Minibinder mutations against COP9 signalosome subunit 8

The target was subunit 8 of the COP9 signalosome, the complex that regulates cullin-RING ubiquitin ligases. The sequence came from a bony vertebrate and may cover only part of the protein.

Target sequence: MPVAVMAESAFSFKKLLDQCENQELEAPGGIATPPVYGQLLALYLLHNDMNNARYLWKRIPPAIKSAHSELGGIWSVGQRIWQRDFPGIYTTISAHQWSEAVQPIMEALRGSVSSWLIKLDLFSKCCDVDVSQ

Starting design, a helical minibinder of 76 residues: QSSSEERRLRLLREIRRYAKRLPPGQAERINAIADSASDAREMLRRFERYAKSQDSPVLKRAAAILRTIYAALVDD

Predicted complex (target, then binder):
């Protein structure tokens, strides 16, 4: 997706998520392709749907996981999110060379975390009392 | 983890997501299953039975995915 589309609308990632879920549902034998799984896993993380990310991870066949290391990379980003390891999210995203299908999703995820960190920093500097409530 | 009621609510949420991708008659039927089943195992079993009755590849594949979600919920 173009960067301008990513900056303007979460709807394009929601549409991509719907498309990937439909592709899994339409997949012969119920087993999708590695790019579909990678996009789906990353999109669940982007939308903070940690339960579906975990369910998906458990259902991806082990042979596919072992043959396609990008999936493990996406999963490790999810682990950092669960741990609320915000610096680790940045480090993990930056450490991997993502495929063309996954790269824009990871850039959007990194931007969301960065925006949250900037807002938290500004809030802490402005009002200690409001933080304690 | 709290368990039976939490598993039921999580599976119910997932079934409602698949309902949005189905024709209205099938969507209403599976939402009724999700609303009335007493626990996740019963919910899944009734969904699987309904999917089999409908000769629908999409429903059968959704049932297979929901089976794996249920297995994940039990392992938690």
């Amino acid at each position: 997706m173009p960067v301008a589309v990513m900056a303007e609308s979460a709807f394009s990632f929601k549409k991509l998520l719907d498309q990937c879920e439909n592709q899994e549902l339409e997949a012969p034998g119920g087993i999708a392709t590695p790019p579909v799984y990678g996009q789906l896993l990353a999109l669940y993380l982007l939308h903070n749907d940690m339960n579906n990310a975990r369910y998906l991870w458990k259902r991806i066949p082990p042979a596919i996981k072992s043959a396609h290391s990008e999936l493990g990379g996406i999963w490790s980003v999810g682990q950092r999110i669960w741990q609320r390891d915000f610096p680790g999210i940045y480090t993990t995203i930056s450490a991997h060379q993502w495929s063309e299908a996954v790269q824009p999703i990871m850039e959007a995820l990194r931007g969301s975390v960065s925006s949250w960190l900037i807002k938290l920093d500004l809030f802490s500097k402005c009002c200690d009392v409001d933080v304690s409530q | 983890q709290s368990s039976s009621e939490e598993r039921r609510l999580r599976l119910l949420r997932e079934i409602r997501r698949y309902a949005k991708r189905l024709p209205p008659g099938q969507a209403e039927r599976i939402n009724a299953i999700a609303d009335s089943a007493s626990d996740a195992r019963e919910m899944l079993r009734r969904f699987e039975r309904y999917a089999k009755s409908q000769d629908s590849p999409v429903l059968k594949r959704a049932a297979a995915i929901l089976r794996t979600i249920y297995a994940a919920l039990v392992d938690d």

The site was mostly helical. One side was largely acidic (target D18, E21, N22, E24, L25 and E26), with A27 and G30 in an adjoining loop. The other was more basic and aromatic (target Y44, N51, N52, R54, Y55, K58 and R59). The binder faced it with helices 1 and 4.

All structures and binding outcomes here were computed, and none was measured. Every mutation was made in the binder and compared with the parent, meaning the best design up to that point.

Mutant 1. The I65F variant was predicted to bind much less tightly than the parent. Binder I65, in helix 4, had packed against target E24 and R59. Phenylalanine kept those contacts and also reached target L25, but the hydrogen bond from binder E14 to target N52 disappeared. The larger ring may have shifted the binder enough to disturb helix 1.

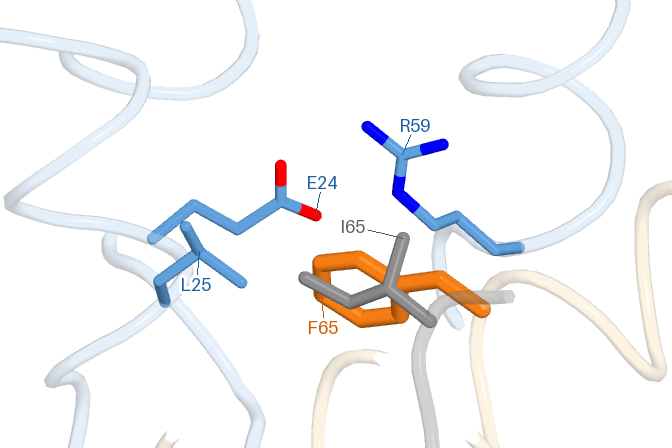
I65F beside target E24, L25 and R59, with the old side chain in gray, the new one in orange and target residues in blue. These views use one predicted model apiece and draw its polar contacts as dashes; only those that persist from model to model count as bonds in the text.

Mutant 2. I69A counted as a loss for predicted binding. Binder I69, in helix 4, had rested on target Y55. Alanine still touched that ring, and a salt bridge appeared between binder D75 and target K58. A methyl group covers less of a tyrosine than isoleucine does, which probably cost more than the salt bridge returned.

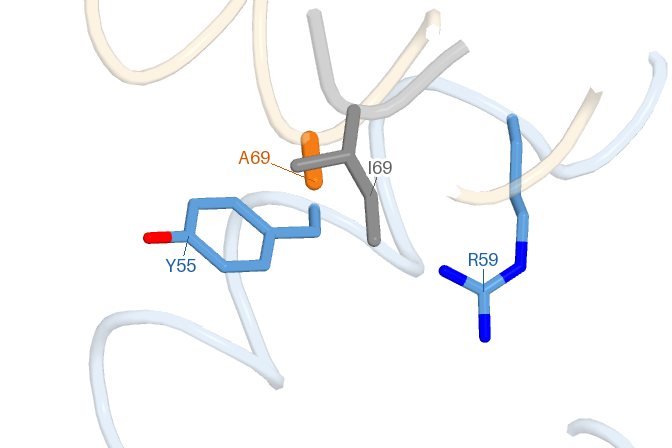
I69A with target Y55 and R59.

Mutant 3. The I65L change badly hurt predicted binding. With isoleucine the binder had packed on target E24 and R59, whereas with leucine it could not be placed on the target with confidence. The two side chains are equal in size but branch at different carbons, suggesting that shape mattered here beyond hydrophobicity.

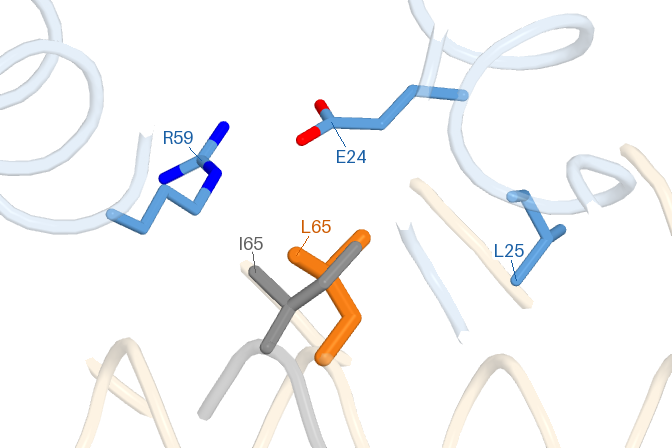
I65L with target E24, L25 and R59.

Mutant 4. After I65K, the binder was expected to hold the target far more loosely than the parent did. No reliable binding arrangement emerged. Lysine could in principle pair with target E24, but it would also bring a positive charge near target R59 and replace a compact nonpolar group with a flexible one.

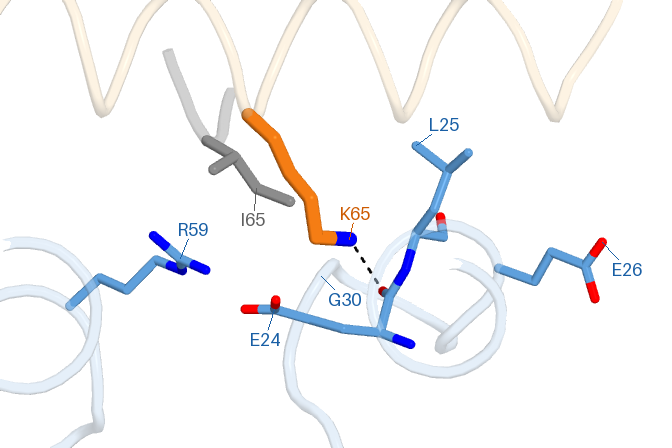
I65K with target E24, L25, E26, G30 and R59.

Mutant 5. I65A was annotated as strongly reducing predicted affinity. Again the binder's position was uncertain. Alanine was probably too short to fill the space isoleucine had occupied against target E24 and R59. With larger, smaller, charged and differently branched replacements all faring poorly, a close steric fit was the simplest reading.

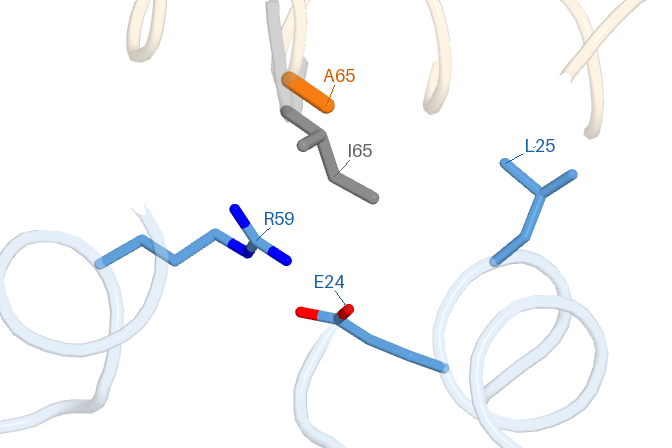
I65A with target E24, L25 and R59.

Mutant 6. The L11I variant was expected to bind much more weakly than the parent. Neither residue at this helix 1 position made lasting contact with the target, yet binder E14 lost its hydrogen bond to target N52. Isoleucine branches close to the backbone and suits helices less well than leucine, so it may have altered how helix 1 sat.

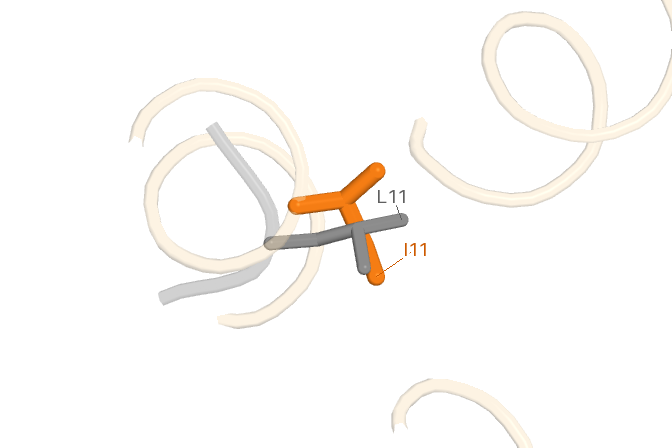
L11I, with no target residue near enough to be drawn.

Mutant 7. E14A came out as a heavy loss for predicted binding. Binder E14, in helix 1, had hydrogen-bonded to target N52, while alanine made no steady contact. Binder R61 gained packing on target A27, apparently without compensating. The result suggested that the carboxylate helped anchor helix 1.

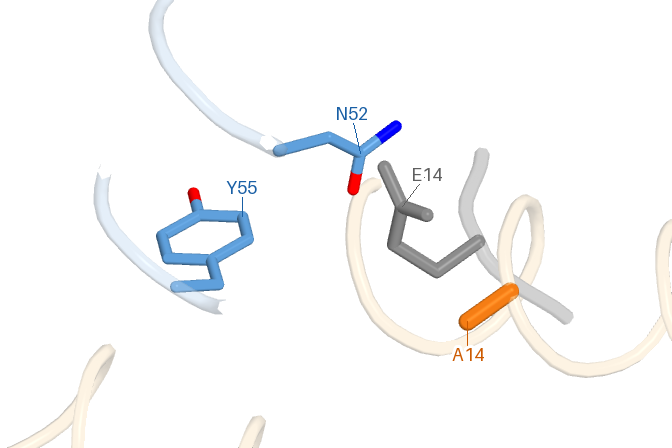
E14A with target N52 and Y55.

Mutant 8. The D76W change hurt modelled binding. Binder D76, the C-terminal residue just beyond helix 4, had formed a salt bridge with target R54. Tryptophan instead lay against target R54 and Y55, and binder D75 paired with target K58. At this basic edge of the site, the negative charge seemed to be worth more than aromatic surface.

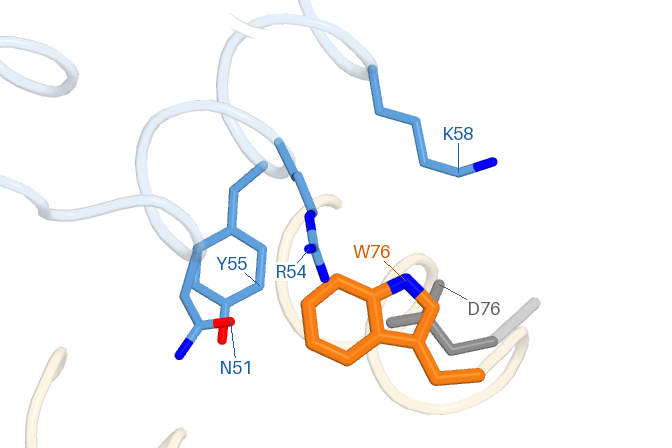
D76W with target N51, R54, Y55 and K58.

Mutant 9. After E14S, the binder's predicted hold was looser than the parent's. The hydrogen bond to target N52 went, and serine found no stable partner, although binder D75 again bridged to target K58. The setback was milder than with alanine, but both replacements probably lacked the reach of glutamate, so being polar was not enough.

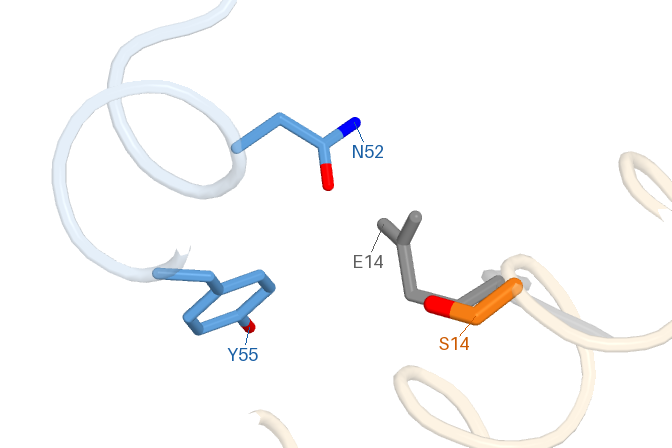
E14S with target N52 and Y55.

Mutant 10. I30V was annotated as about neutral for predicted affinity, and the parent was kept. Position 30, in binder helix 2, had no persistent target contact before or after, and the smaller side chain seemed to be tolerated. The salt bridge from binder D75 to target K58 appeared here too, so it was not by itself a sign of improvement.

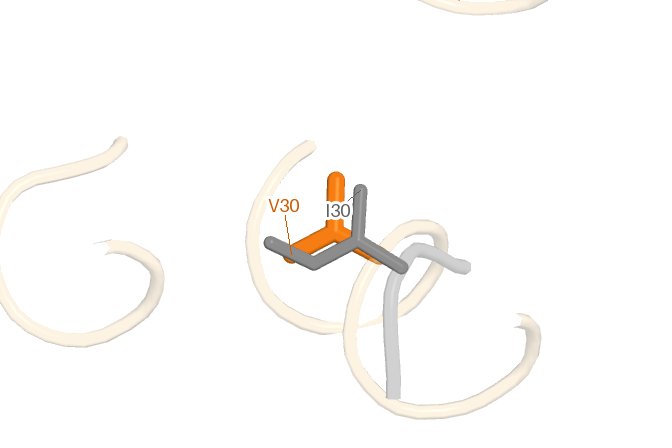
I30V, with no target residue within drawing range.

Mutant 11. The R10H variant was predicted to bind far less tightly than the parent. Binder R10, in helix 1, had only grazed target N51 and Y55, whereas histidine packed on Y55. Elsewhere, binder R17 gained packing on target E21, binder V58 met target L25, and binder R21 formed a salt bridge with target E26. However, R21 lost its salt bridge to target D18 and its packing on target E21, and binder E14 let go of target N52. The new contacts apparently came with a less favorable seating of helix 1.

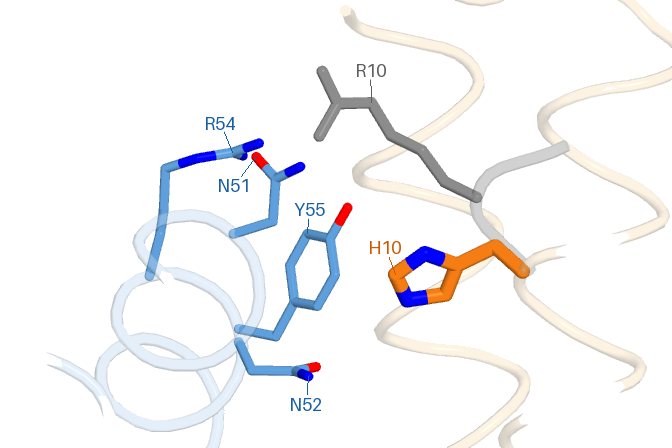
R10H with target N51, N52, R54 and Y55.

Mutant 12. R21K counted as a gain for predicted binding and became the new parent. Binder R21, in helix 1, had formed salt bridges with target D18 and E21, packed on target E21 and hydrogen-bonded to target N22. Lysine kept all of these, so the contacts did not explain the gain. Its smaller charged group may have fitted this acidic cluster more comfortably.

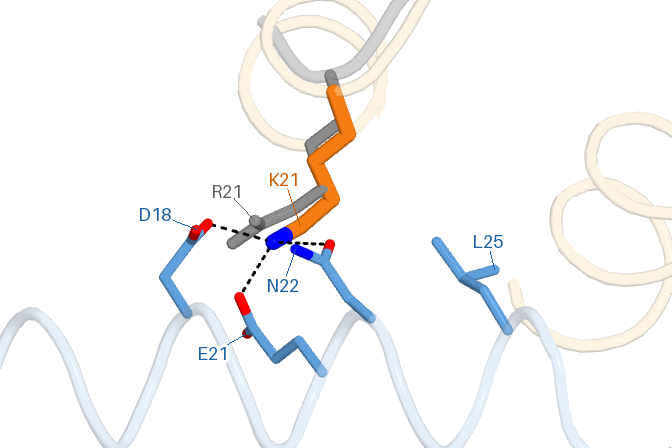
R21K with target D18, E21, N22 and L25.

Mutant 13. The I69L change, made on the R21K parent, severely hurt predicted binding. Leucine packed on target Y55 as isoleucine had, leaving no obvious cause in the contacts. Together with I69A, it suggested that both the size and the shape of isoleucine mattered against this ring.

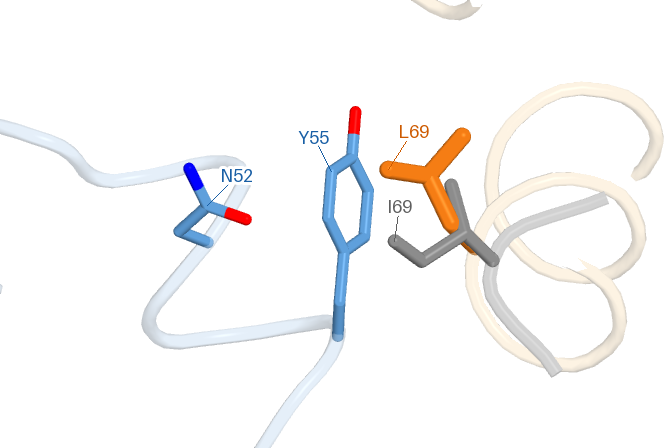
I69L with target N52 and Y55.

Mutant 14. After K21T, the binder was expected to hold on far more loosely than the parent. Lysine had engaged target D18, E21 and N22, but the threonine mutant had no dependable placement on the target. Threonine is short and uncharged and cannot form the salt bridges that arginine and lysine both made, which probably accounted for the difference.

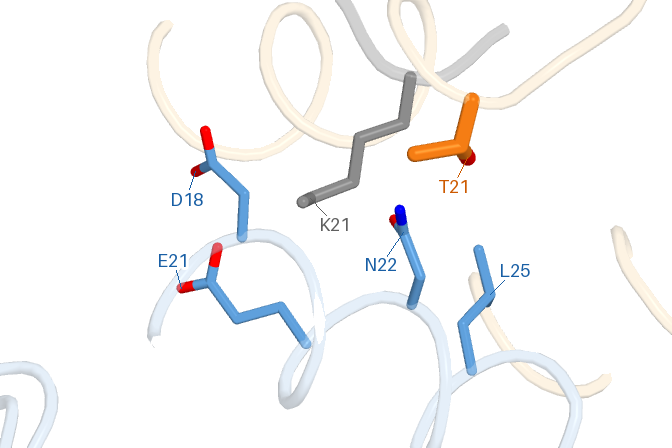
K21T with target D18, E21, N22 and L25.

Mutant 15. T68W was annotated as enhancing predicted affinity and was carried forward alongside R21K. Binder T68, in helix 4, had packed on target R59. Tryptophan covered both target K58 and R59, while binder A72 lost a contact it had made with K58 in the parent. An indole ring can lie along long basic side chains and interact favorably with their charges, which plausibly explained the gain.

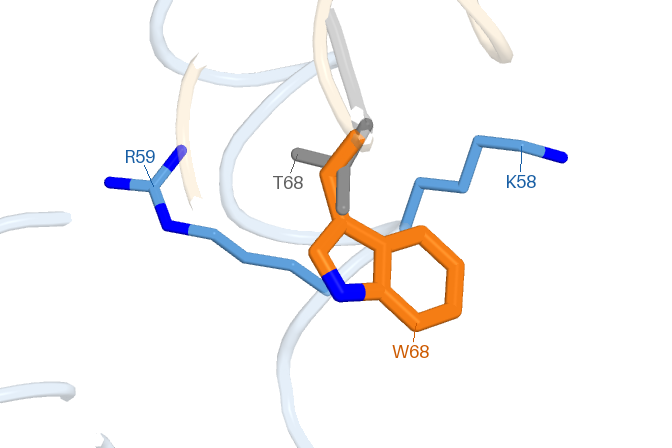
T68W with target K58 and R59.

Mutant 16. The L12V variant was predicted to bind much less tightly than the R21K+T68W parent. Neither residue at this helix 1 position touched the target consistently. Binder E14 lost the packing on target Y55 that it had in the parent, and binder A72 regained contact with target K58. As with L11I, a side chain branched near the backbone may have disturbed the helix or its packing within the binder.

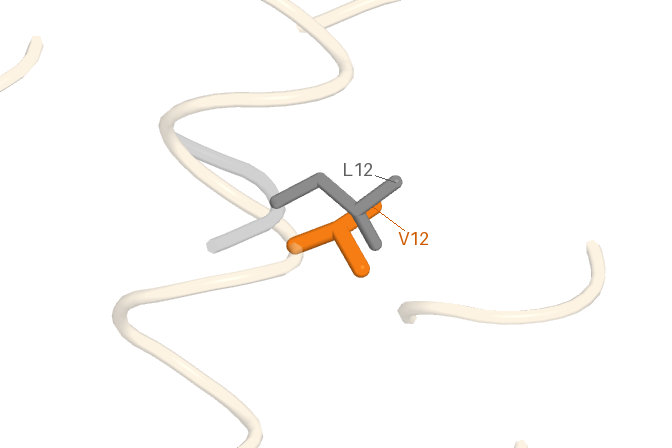
L12V, with no target residue close enough to show.

Mutant 17. I65F, now on the R21K+T68W parent, counted as a large loss for predicted binding. Isoleucine had still packed on target E24 and R59, and with phenylalanine the complex could not be modelled confidently. The mutations carried forward had apparently not made room for a ring here.

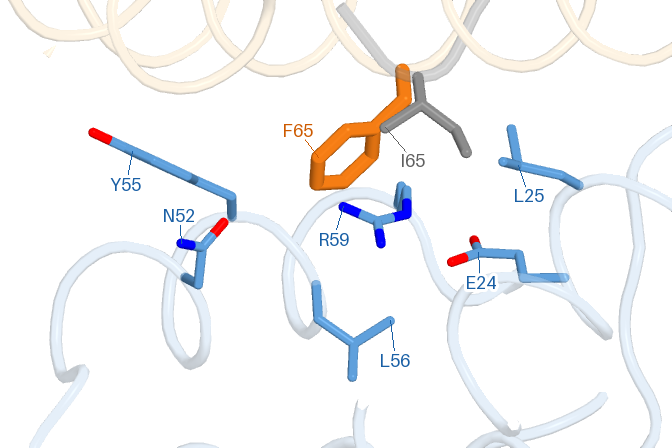
I65F laid onto the earlier design's pose, with target E24, L25, N52, Y55, L56 and R59.

The best design was R21K+T68W. It was predicted to bind far better than the starting design, and its interface was modelled with confidence.

Final sequence: QSSSEERRLRLLREIRRYAKKLPPGQAERINAIADSASDAREMLRRFERYAKSQDSPVLKRAAAILRWIYAALVDD

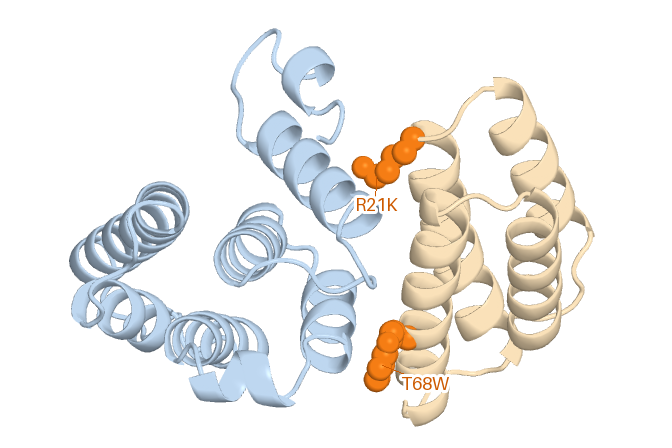
The final complex, with the target in pale blue, the binder in pale orange and the side chains changed by R21K+T68W as orange spheres.

On helix 1, the predictions favored a long, positively charged side chain at binder position 21, preferably lysine, facing target D18, E21 and N22. They also favored glutamate at binder position 14, reaching target N52 and Y55. Binder R17 paired with target E21 and binder Y18 packed on target L25, though neither was varied.

On helix 4, they favored isoleucine at binder position 65 against target E24 and R59, isoleucine at 69 against target Y55, and tryptophan at 68 across target K58 and R59. Aspartate was preferred to tryptophan at binder position 76, opposite target R54. Other residues contributed contacts but went untested: binder R61 hydrogen-bonded to the backbone of target L25 and A27, binder A72 and L73 packed on target Y55, and binder D75 paired with target K58.

The predictions argued against short side chains at binder positions 14 and 21, and against reshaping either interface isoleucine, even to leucine. They also disfavored branching near the backbone at binder L11 and L12, despite the lack of steady target contact there. Binder R10 ended up near the like charge of target R54, but histidine, tried on the starting design, was a poor substitute. Added contacts did not help when they came at the expense of the existing polar anchors.